The target is a YCII-related domain-containing protein from Bacillales: MDGLQQYLYKIRLAPRLLDPANWTDKEHEIVGEHFRYLQKLLADNRLILAGRTQNMDETTFGIAIFLAESEEAARRVMENDPAVRQNVMTAELYPYRVALYNSEWE

The starting binder is a 123-residue nanobody (VHH): EVQLVESGGGLVQPGRSLTLSCAASGFTISNYVMGWYRQAPGKQRELVAAILGGSTKYADSVKGRFTISRDNAKNSIYLQMNSLRPEDTALYYCAKEGEDGIAVPRGLQFDYWGQGTQVTVSS

Folding the sequences together gives this model.
Amino acid sequence: MDGLQQYLYKIRLAPRLLDPANWTDKEHEIVGEHFRYLQKLLADNRLILAGRTQNMDETTFGIAIFLAESEEAARRVMENDPAVRQNVMTAELYPYRVALYNSEWE
Amino acid sequence: EVQLVESGGGLVQPGRSLTLSCAASGFTISNYVMGWYRQAPGKQRELVAAILGGSTKYADSVKGRFTISRDNAKNSIYLQMNSLRPEDTALYYCAKEGEDGIAVPRGLQFDYWGQGTQVTVSS
């Protein structure tokens, strides 16, 4: 789409939640809201991909690569993520370029 | 449909042992982190143990006393609970990992729980 630029936000679990004792039903619900938020971005043709590393330790991170009209708009997308907004995850925004992709991945 | 059926709970004296079992259906357990949660009356559900392949995690309160294990052929997981204490009294739930947390380390987020099996430790 004309005028759309590529951005990435990198996300990590908030450090306090690395301790299983600090999870409640609310954190699990917020994680579900976060996934639905990304599903909506995908349905709106704004999400290029999202994923996480598969390790079990604290170095786990996720990424969401998406389209936005400006850096200001991209920052709003990142800050509106339910997990970011509610401090379940922390996030950093980067301008991005998808250099290679495999359109036959499925 | 995903189903998790827990069994093996009961009333036991302090210092004794129990083995909990969880039979899974509707999915293959080897593809997921599986775990045990417990909930005491008036408390939040807490993670007790999780297993993926050869990797395990335990709550500090049960380390050295509880062992989680997996039998892929029976599509089941187990919790061996030794040296039981009154504070271990709770409803114990089998749990399957969730796919929703793209930044959550595996073994911390779960999206399905069974109905639970009661463990009561008292004199």

Residues are numbered sequentially along each chain, not by an antibody scheme. Every structure and change in binding described here is computed, not measured.

The target's site combines helix residues (Pro20, Val31, His34, Phe35, Leu38), strand residues (Ile11, Leu13, Arg52, Met89) and loop residues (Trp23, Gln54, Met56, Thr60). It is largely hydrophobic, with a positive charge at Arg52. The binder's third complementarity-determining region (CDR3) covers most of it, engaging Arg52 through a salt bridge from Glu97 and backbone hydrogen bonds from Gly101 and Val104. CDR2 rests against target Met56. Each mutant is made from, and compared with, the best design so far, called the parent.

## Mutant 1: D100E

D100E leaves predicted binding about the same. In CDR3, Asp100 lies against target Val31 and Phe35, whereas the longer glutamate keeps only Phe35. The binder also loses the Glu97 salt bridge and the Lys57 hydrogen bond to target Met56, so the contacts do not explain the tie. The parent stays.

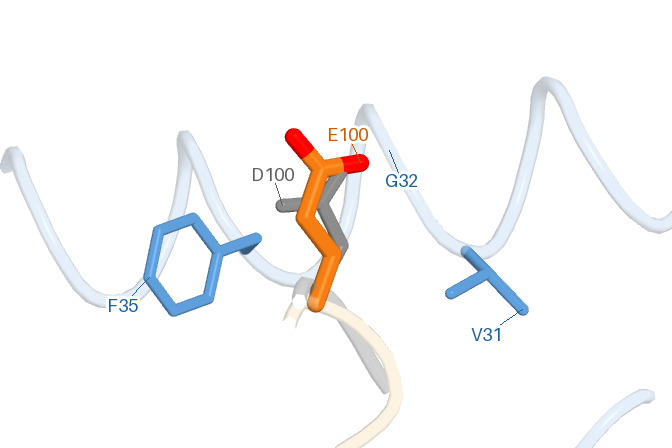
D100E near target Val31, Gly32 and Phe35, with the old side chain gray, the new one orange and target residues blue. Each close-up shows one of several predicted models, with close polar atoms joined by dashes; the discussion ignores those that don't recur across predictions.

## Mutant 2: A103S

A103S is predicted to impair binding severely. The parent's Ala103, in CDR3, nestles against target Ile11, Arg12 and Met89, but the mutant cannot be placed reliably. A hydroxyl may be costly to bury in this mostly nonpolar spot.

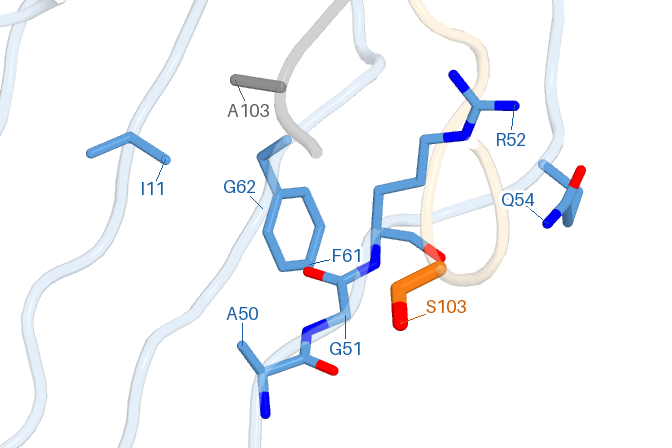
A103S laid onto the parent's pose, near target Ile11, Arg52 and Phe61.

## Mutant 3: V104Y

V104Y comes out far behind in the prediction. Binder Val104 touches target Leu13 and Trp23 while its backbone bonds to Arg52. No dependable pose emerges with tyrosine, whose large ring may not fit while the backbone stays in place.

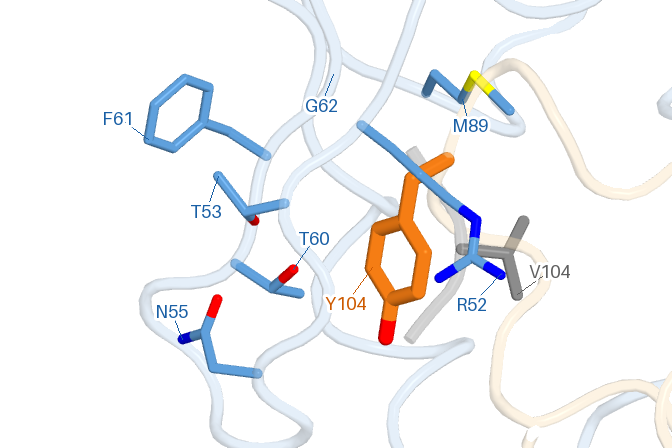
V104Y with target Arg52, Thr60, Phe61 and Met89.

## Mutant 4: D100R+L108P

D100R+L108P is strongly disfavored by the calculation. In the parent's CDR3, Asp100 meets target Val31 and Phe35, and Leu108 meets target Pro20 and Trp23. The mutant's contacts are uncertain. Arginine reverses a charge and proline restricts the backbone, and either could be responsible.

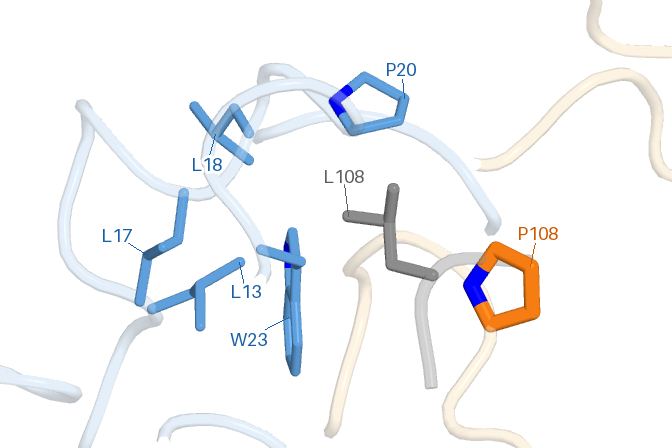
L108P laid onto the parent's pose, near target Leu18, Pro20 and Trp23.

## Mutant 5: I102D

The I102D mutant is expected to be a much weaker binder. Binder Ile102 sits among target Ile11, His34, Phe35 and Leu38, and aspartate yields no convincing pose. Moving a carboxylate out of water into this greasy patch is probably expensive.

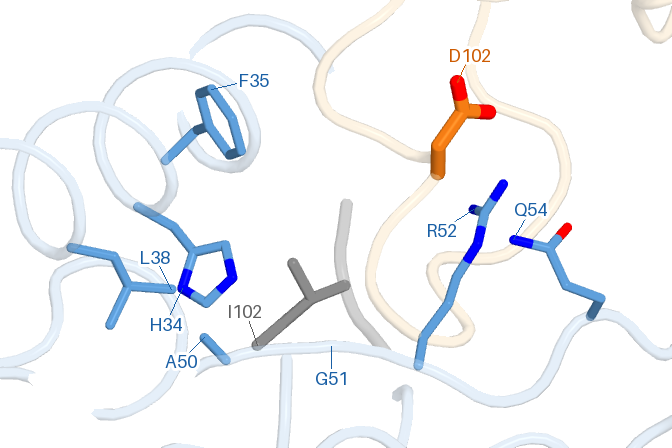
I102D laid onto the parent's pose, near target His34, Phe35 and Leu38.

## Mutant 6: L108Q+F110L

L108Q+F110L underperforms in silico. Glutamine puts a polar amide where binder Leu108 covers target Pro20 and Trp23, while leucine replaces Phe110, a CDR3 residue that only grazes target His28. The larger role of Leu108 makes it the likelier cause, but the pose is unresolved and the effects cannot be separated.

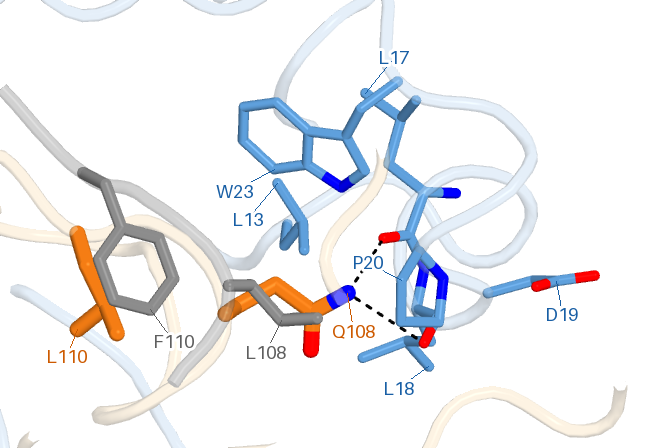
L108Q+F110L with target Leu18, Pro20 and Trp23.

## Mutant 7: L108E

L108E is predicted to impair binding greatly. Here binder Leu108 changes alone, and again no trustworthy pose results. Its partners, target Pro20 and Trp23, offer ring surfaces that presumably suit a hydrocarbon better than a charge. The starting design is still the parent.

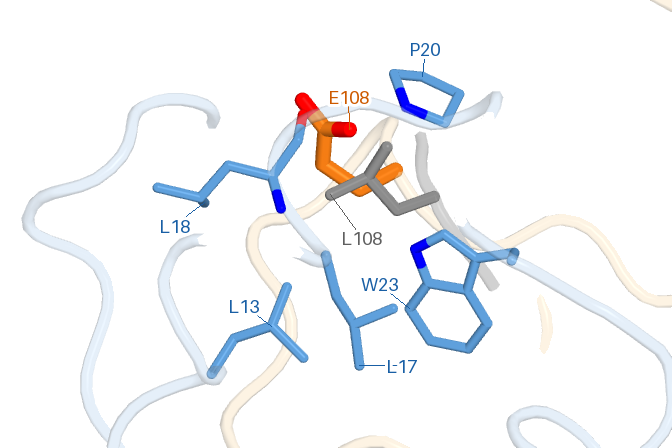
L108E with target Leu13, Pro20 and Trp23.

## Mutant 8: R106G

R106G is predicted to improve binding and becomes the parent. In CDR3, Arg106 lies along target Arg52, Gln54 and Met56 and hydrogen-bonds to Gln54, but it holds its positive charge close to that of Arg52. Glycine merely brushes target Leu13 and Thr60.

The pose shifts. Binder Leu52 gains target Gln54, and binder Ser55 meets target Asn55 and bonds to the Met56 backbone. Binder Lys57 loses its own bond to that backbone, and Ile102 leaves target Ile11 and His34. Relief of repulsion and crowding plausibly outweighs the lost contacts.

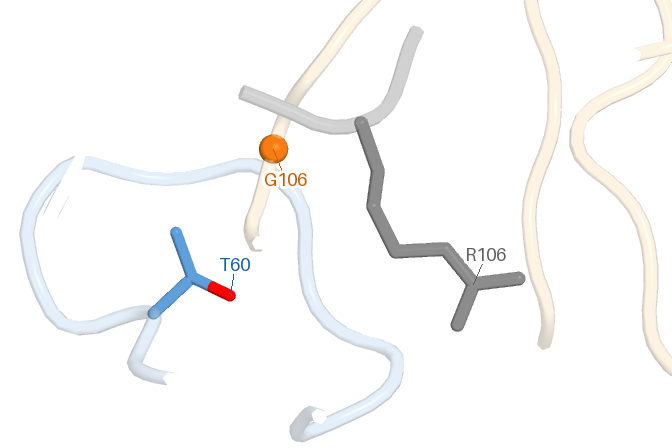
R106G near target Thr60, with the old binder laid onto the new pose.

## Mutant 9: S55H+L108Q

S55H+L108Q falls far behind the new parent in the prediction. In CDR2, His55 keeps target Asn55 but gives up serine's packing and hydrogen bond with Met56. Binder Gln108 keeps target Pro20, adds Trp23, and hydrogen-bonds to Trp23 and the Leu17 backbone. Meanwhile, binder Lys57 loses the bond it makes in this parent to the backbone of target Leu18. New hydrogen bonds need not be a net gain, since they replace bonds to water.

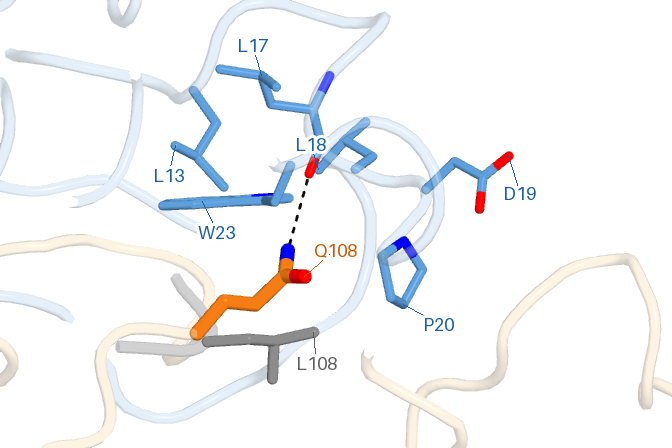
L108Q with target Leu17, Pro20 and Trp23.

## Mutant 10: Y32Q+S55W

The calculation strongly disfavors Y32Q+S55W. In CDR1, Tyr32 only skims target Arg52, and glutamine finds no lasting contact. Binder Trp55 reaches target Asn55 and Asp57 but abandons Met56, and binder Pro105 loses target Gly62. Bulk at position 55 may displace the loops, though Y32Q could contribute.

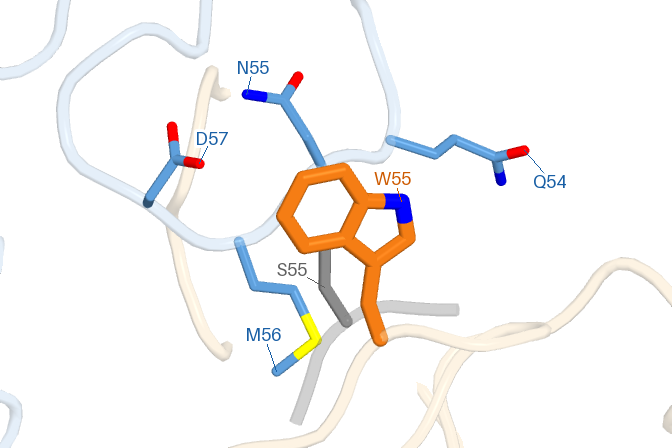
S55W with target Gln54, Asn55, Met56 and Asp57.

## Mutant 11: S55V

With S55V alone, the nanobody is expected to be a much weaker binder. Valine still touches target Met56 but loses the hydrogen bond to its backbone and the contact with Asn55. Elsewhere, binder Leu47 leaves target Pro20, Leu52 leaves target Met56, and Gln109 loses its bond to the backbone of target His28. As with histidine and tryptophan, the result suggests that this position suits a small polar side chain.

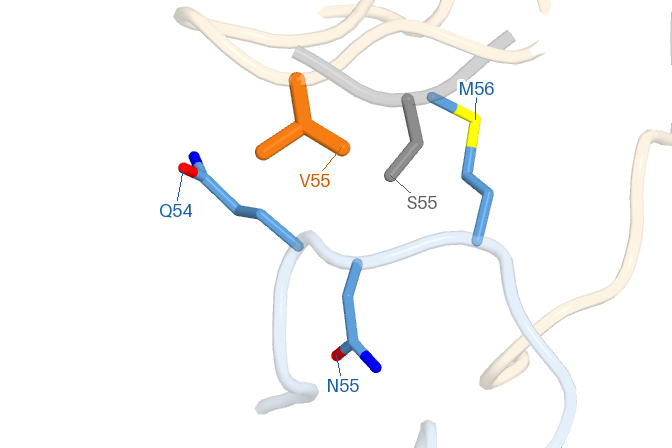
S55V with target Gln54, Asn55 and Met56.

## Mutant 12: G107V

G107V underperforms the parent in silico. In CDR3, Gly107 hardly reaches target Leu13 and Trp23, whereas valine rests on Trp23. However, binder Leu47 loses target Pro20, and binder Gln109 loses target Val31 and its bond to the His28 backbone. The loop may need glycine's small size or backbone freedom.

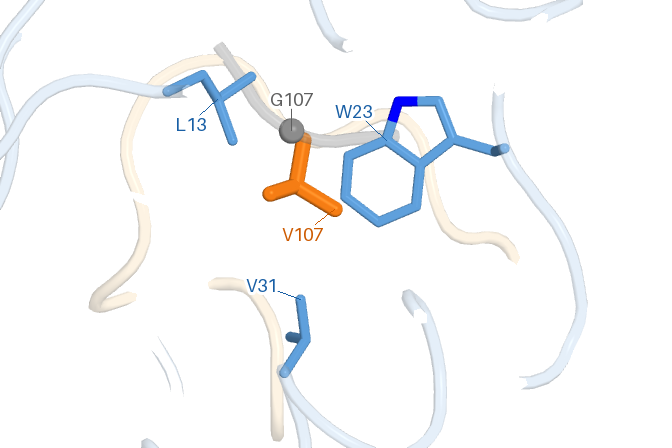
G107V with target Leu13, Trp23 and Val31.

## Mutant 13: G101Q+Q109V

G101Q+Q109V comes out ahead in the prediction, and both CDR3 substitutions are carried forward. Gln101 keeps glycine's backbone hydrogen bond to target Arg52. Binder Gln109 touches target His28 and Val31 and hydrogen-bonds to His28, while valine instead lies against Trp23 and His28. Binder Ile102 gains target Phe35.

Nonpolar packing at position 109 is a plausible explanation, but neither substitution is tested alone. Binder Ser55 loses its hydrogen bond to target Met56, so that bond is probably not serine's only merit.

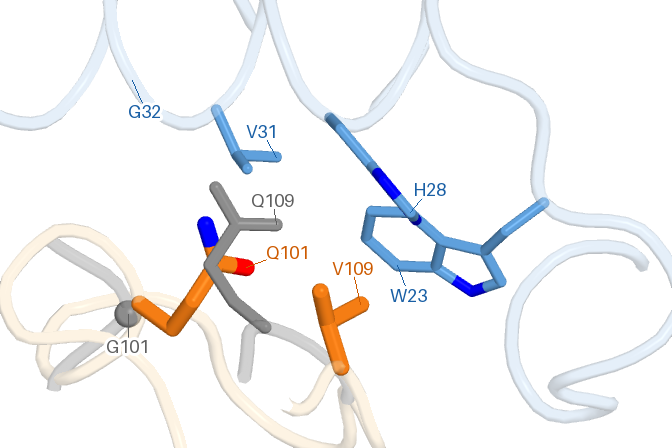
G101Q+Q109V with target Trp23, His28, Val31 and Gly32.

## Mutant 14: V33W+A103S

V33W+A103S is predicted to impair binding sharply. In CDR1, Val33 scarcely meets target Arg52, while tryptophan reaches Met56. Binder Leu52 and Ser55 both lose Met56, and Ser55 also loses target Asn55, suggesting that the ring crowds out CDR2. Binder Ser103 hydrogen-bonds to target His34, as alanine does through its backbone. A103S fared poorly in an earlier parent, so both substitutions may contribute.

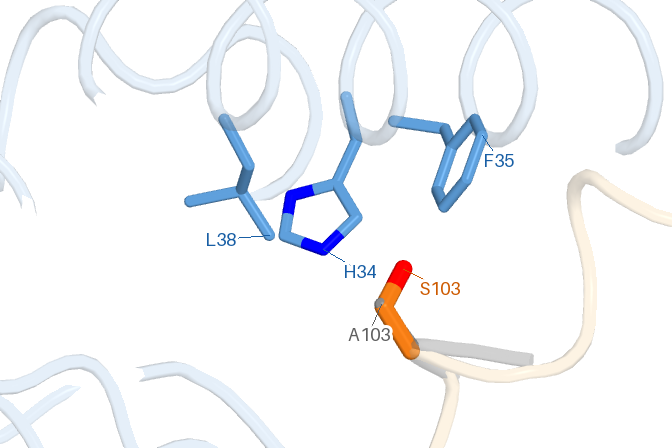
A103S with target His34, Phe35 and Leu38.

## Mutant 15: G106W

G106W underperforms by a wide margin in silico. Where glycine only brushes the target, tryptophan presses against Leu13, Leu18, Met56, Asp57 and Thr60 and bonds to the Leu18 backbone. Binder Lys57 loses its own bond there, and binder Val33 gains target Met56. The added contacts do not explain the result. Since glycine also outperforms arginine here, bulk itself may be the problem.

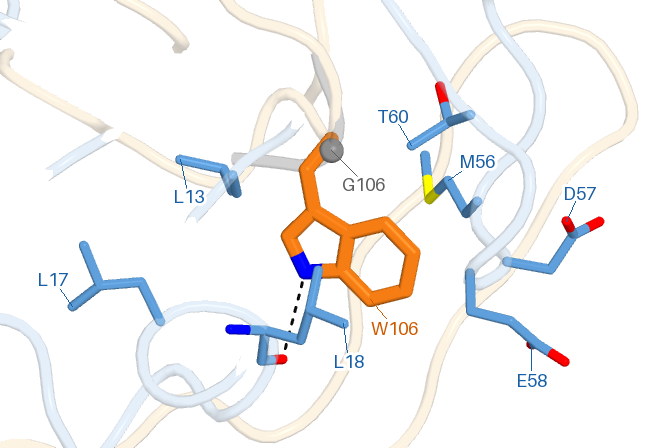
G106W with target Leu13, Leu18, Met56, Asp57 and Thr60.

## Mutant 16: Q101M+G107L

Q101M+G107L is heavily disfavored by the calculation. In the parent, the Gln101 backbone bonds to target Arg52, and Gly107 lightly touches target Leu13 and Trp23. The mutant's placement is too uncertain to interpret. Crowding at position 107 would agree with G107V, but methionine's part is unknown.

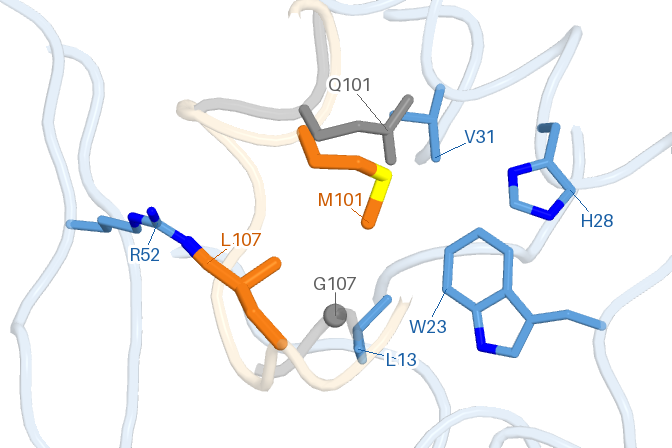
Q101M+G107L with target Leu13, Trp23, His28 and Arg52.

## The final design

The best design is mutant 13, which carries G101Q+R106G+Q109V: EVQLVESGGGLVQPGRSLTLSCAASGFTISNYVMGWYRQAPGKQRELVAAILGGSTKYADSVKGRFTISRDNAKNSIYLQMNSLRPEDTALYYCAKEGEDQIAVPGGLVFDYWGQGTQVTVSS

It is expected to be a much stronger binder than the starting nanobody, although its interface is modelled with only moderate confidence.

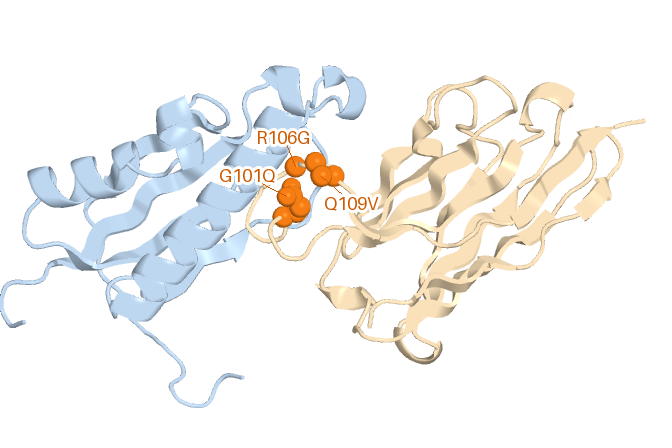
The final complex, with the target pale blue, the binder pale orange and side chains that differ from the start as orange spheres.

## What this target wants

The predictions favor a CDR3 that satisfies target Arg52 and covers the hydrophobic surface around it. In the final model, Arg52 takes a salt bridge from binder Glu97 and backbone hydrogen bonds from Gln101, Ile102 and Val104, while the backbone of binder Ala103 bonds to target His34.

Modestly sized nonpolar side chains do most of the packing. Binder Ile102 meets target Phe35, Val104 meets target Val31 and Met89, and Pro105 sits among target Ile11, Thr60, Phe61, Gly62 and Met89. Farther along, Leu108 covers target Pro20, and Val109 lies against target Trp23 and His28. Glycine is preferred over everything else tried at binder positions 106 and 107. In CDR2, Leu52 and a small Ser55 hold the target loop from Gln54 to Met56, and Lys57 bonds to the backbone of target Leu18.

The predictions disfavor acidic residues at binder positions 102 and 108, serine at 103, tyrosine at 104, a positive charge at 106 beside target Arg52, and added bulk at 55, 106 or 107. Extra contacts at one position are often outweighed, so a substitution is best judged by what happens across the whole interface.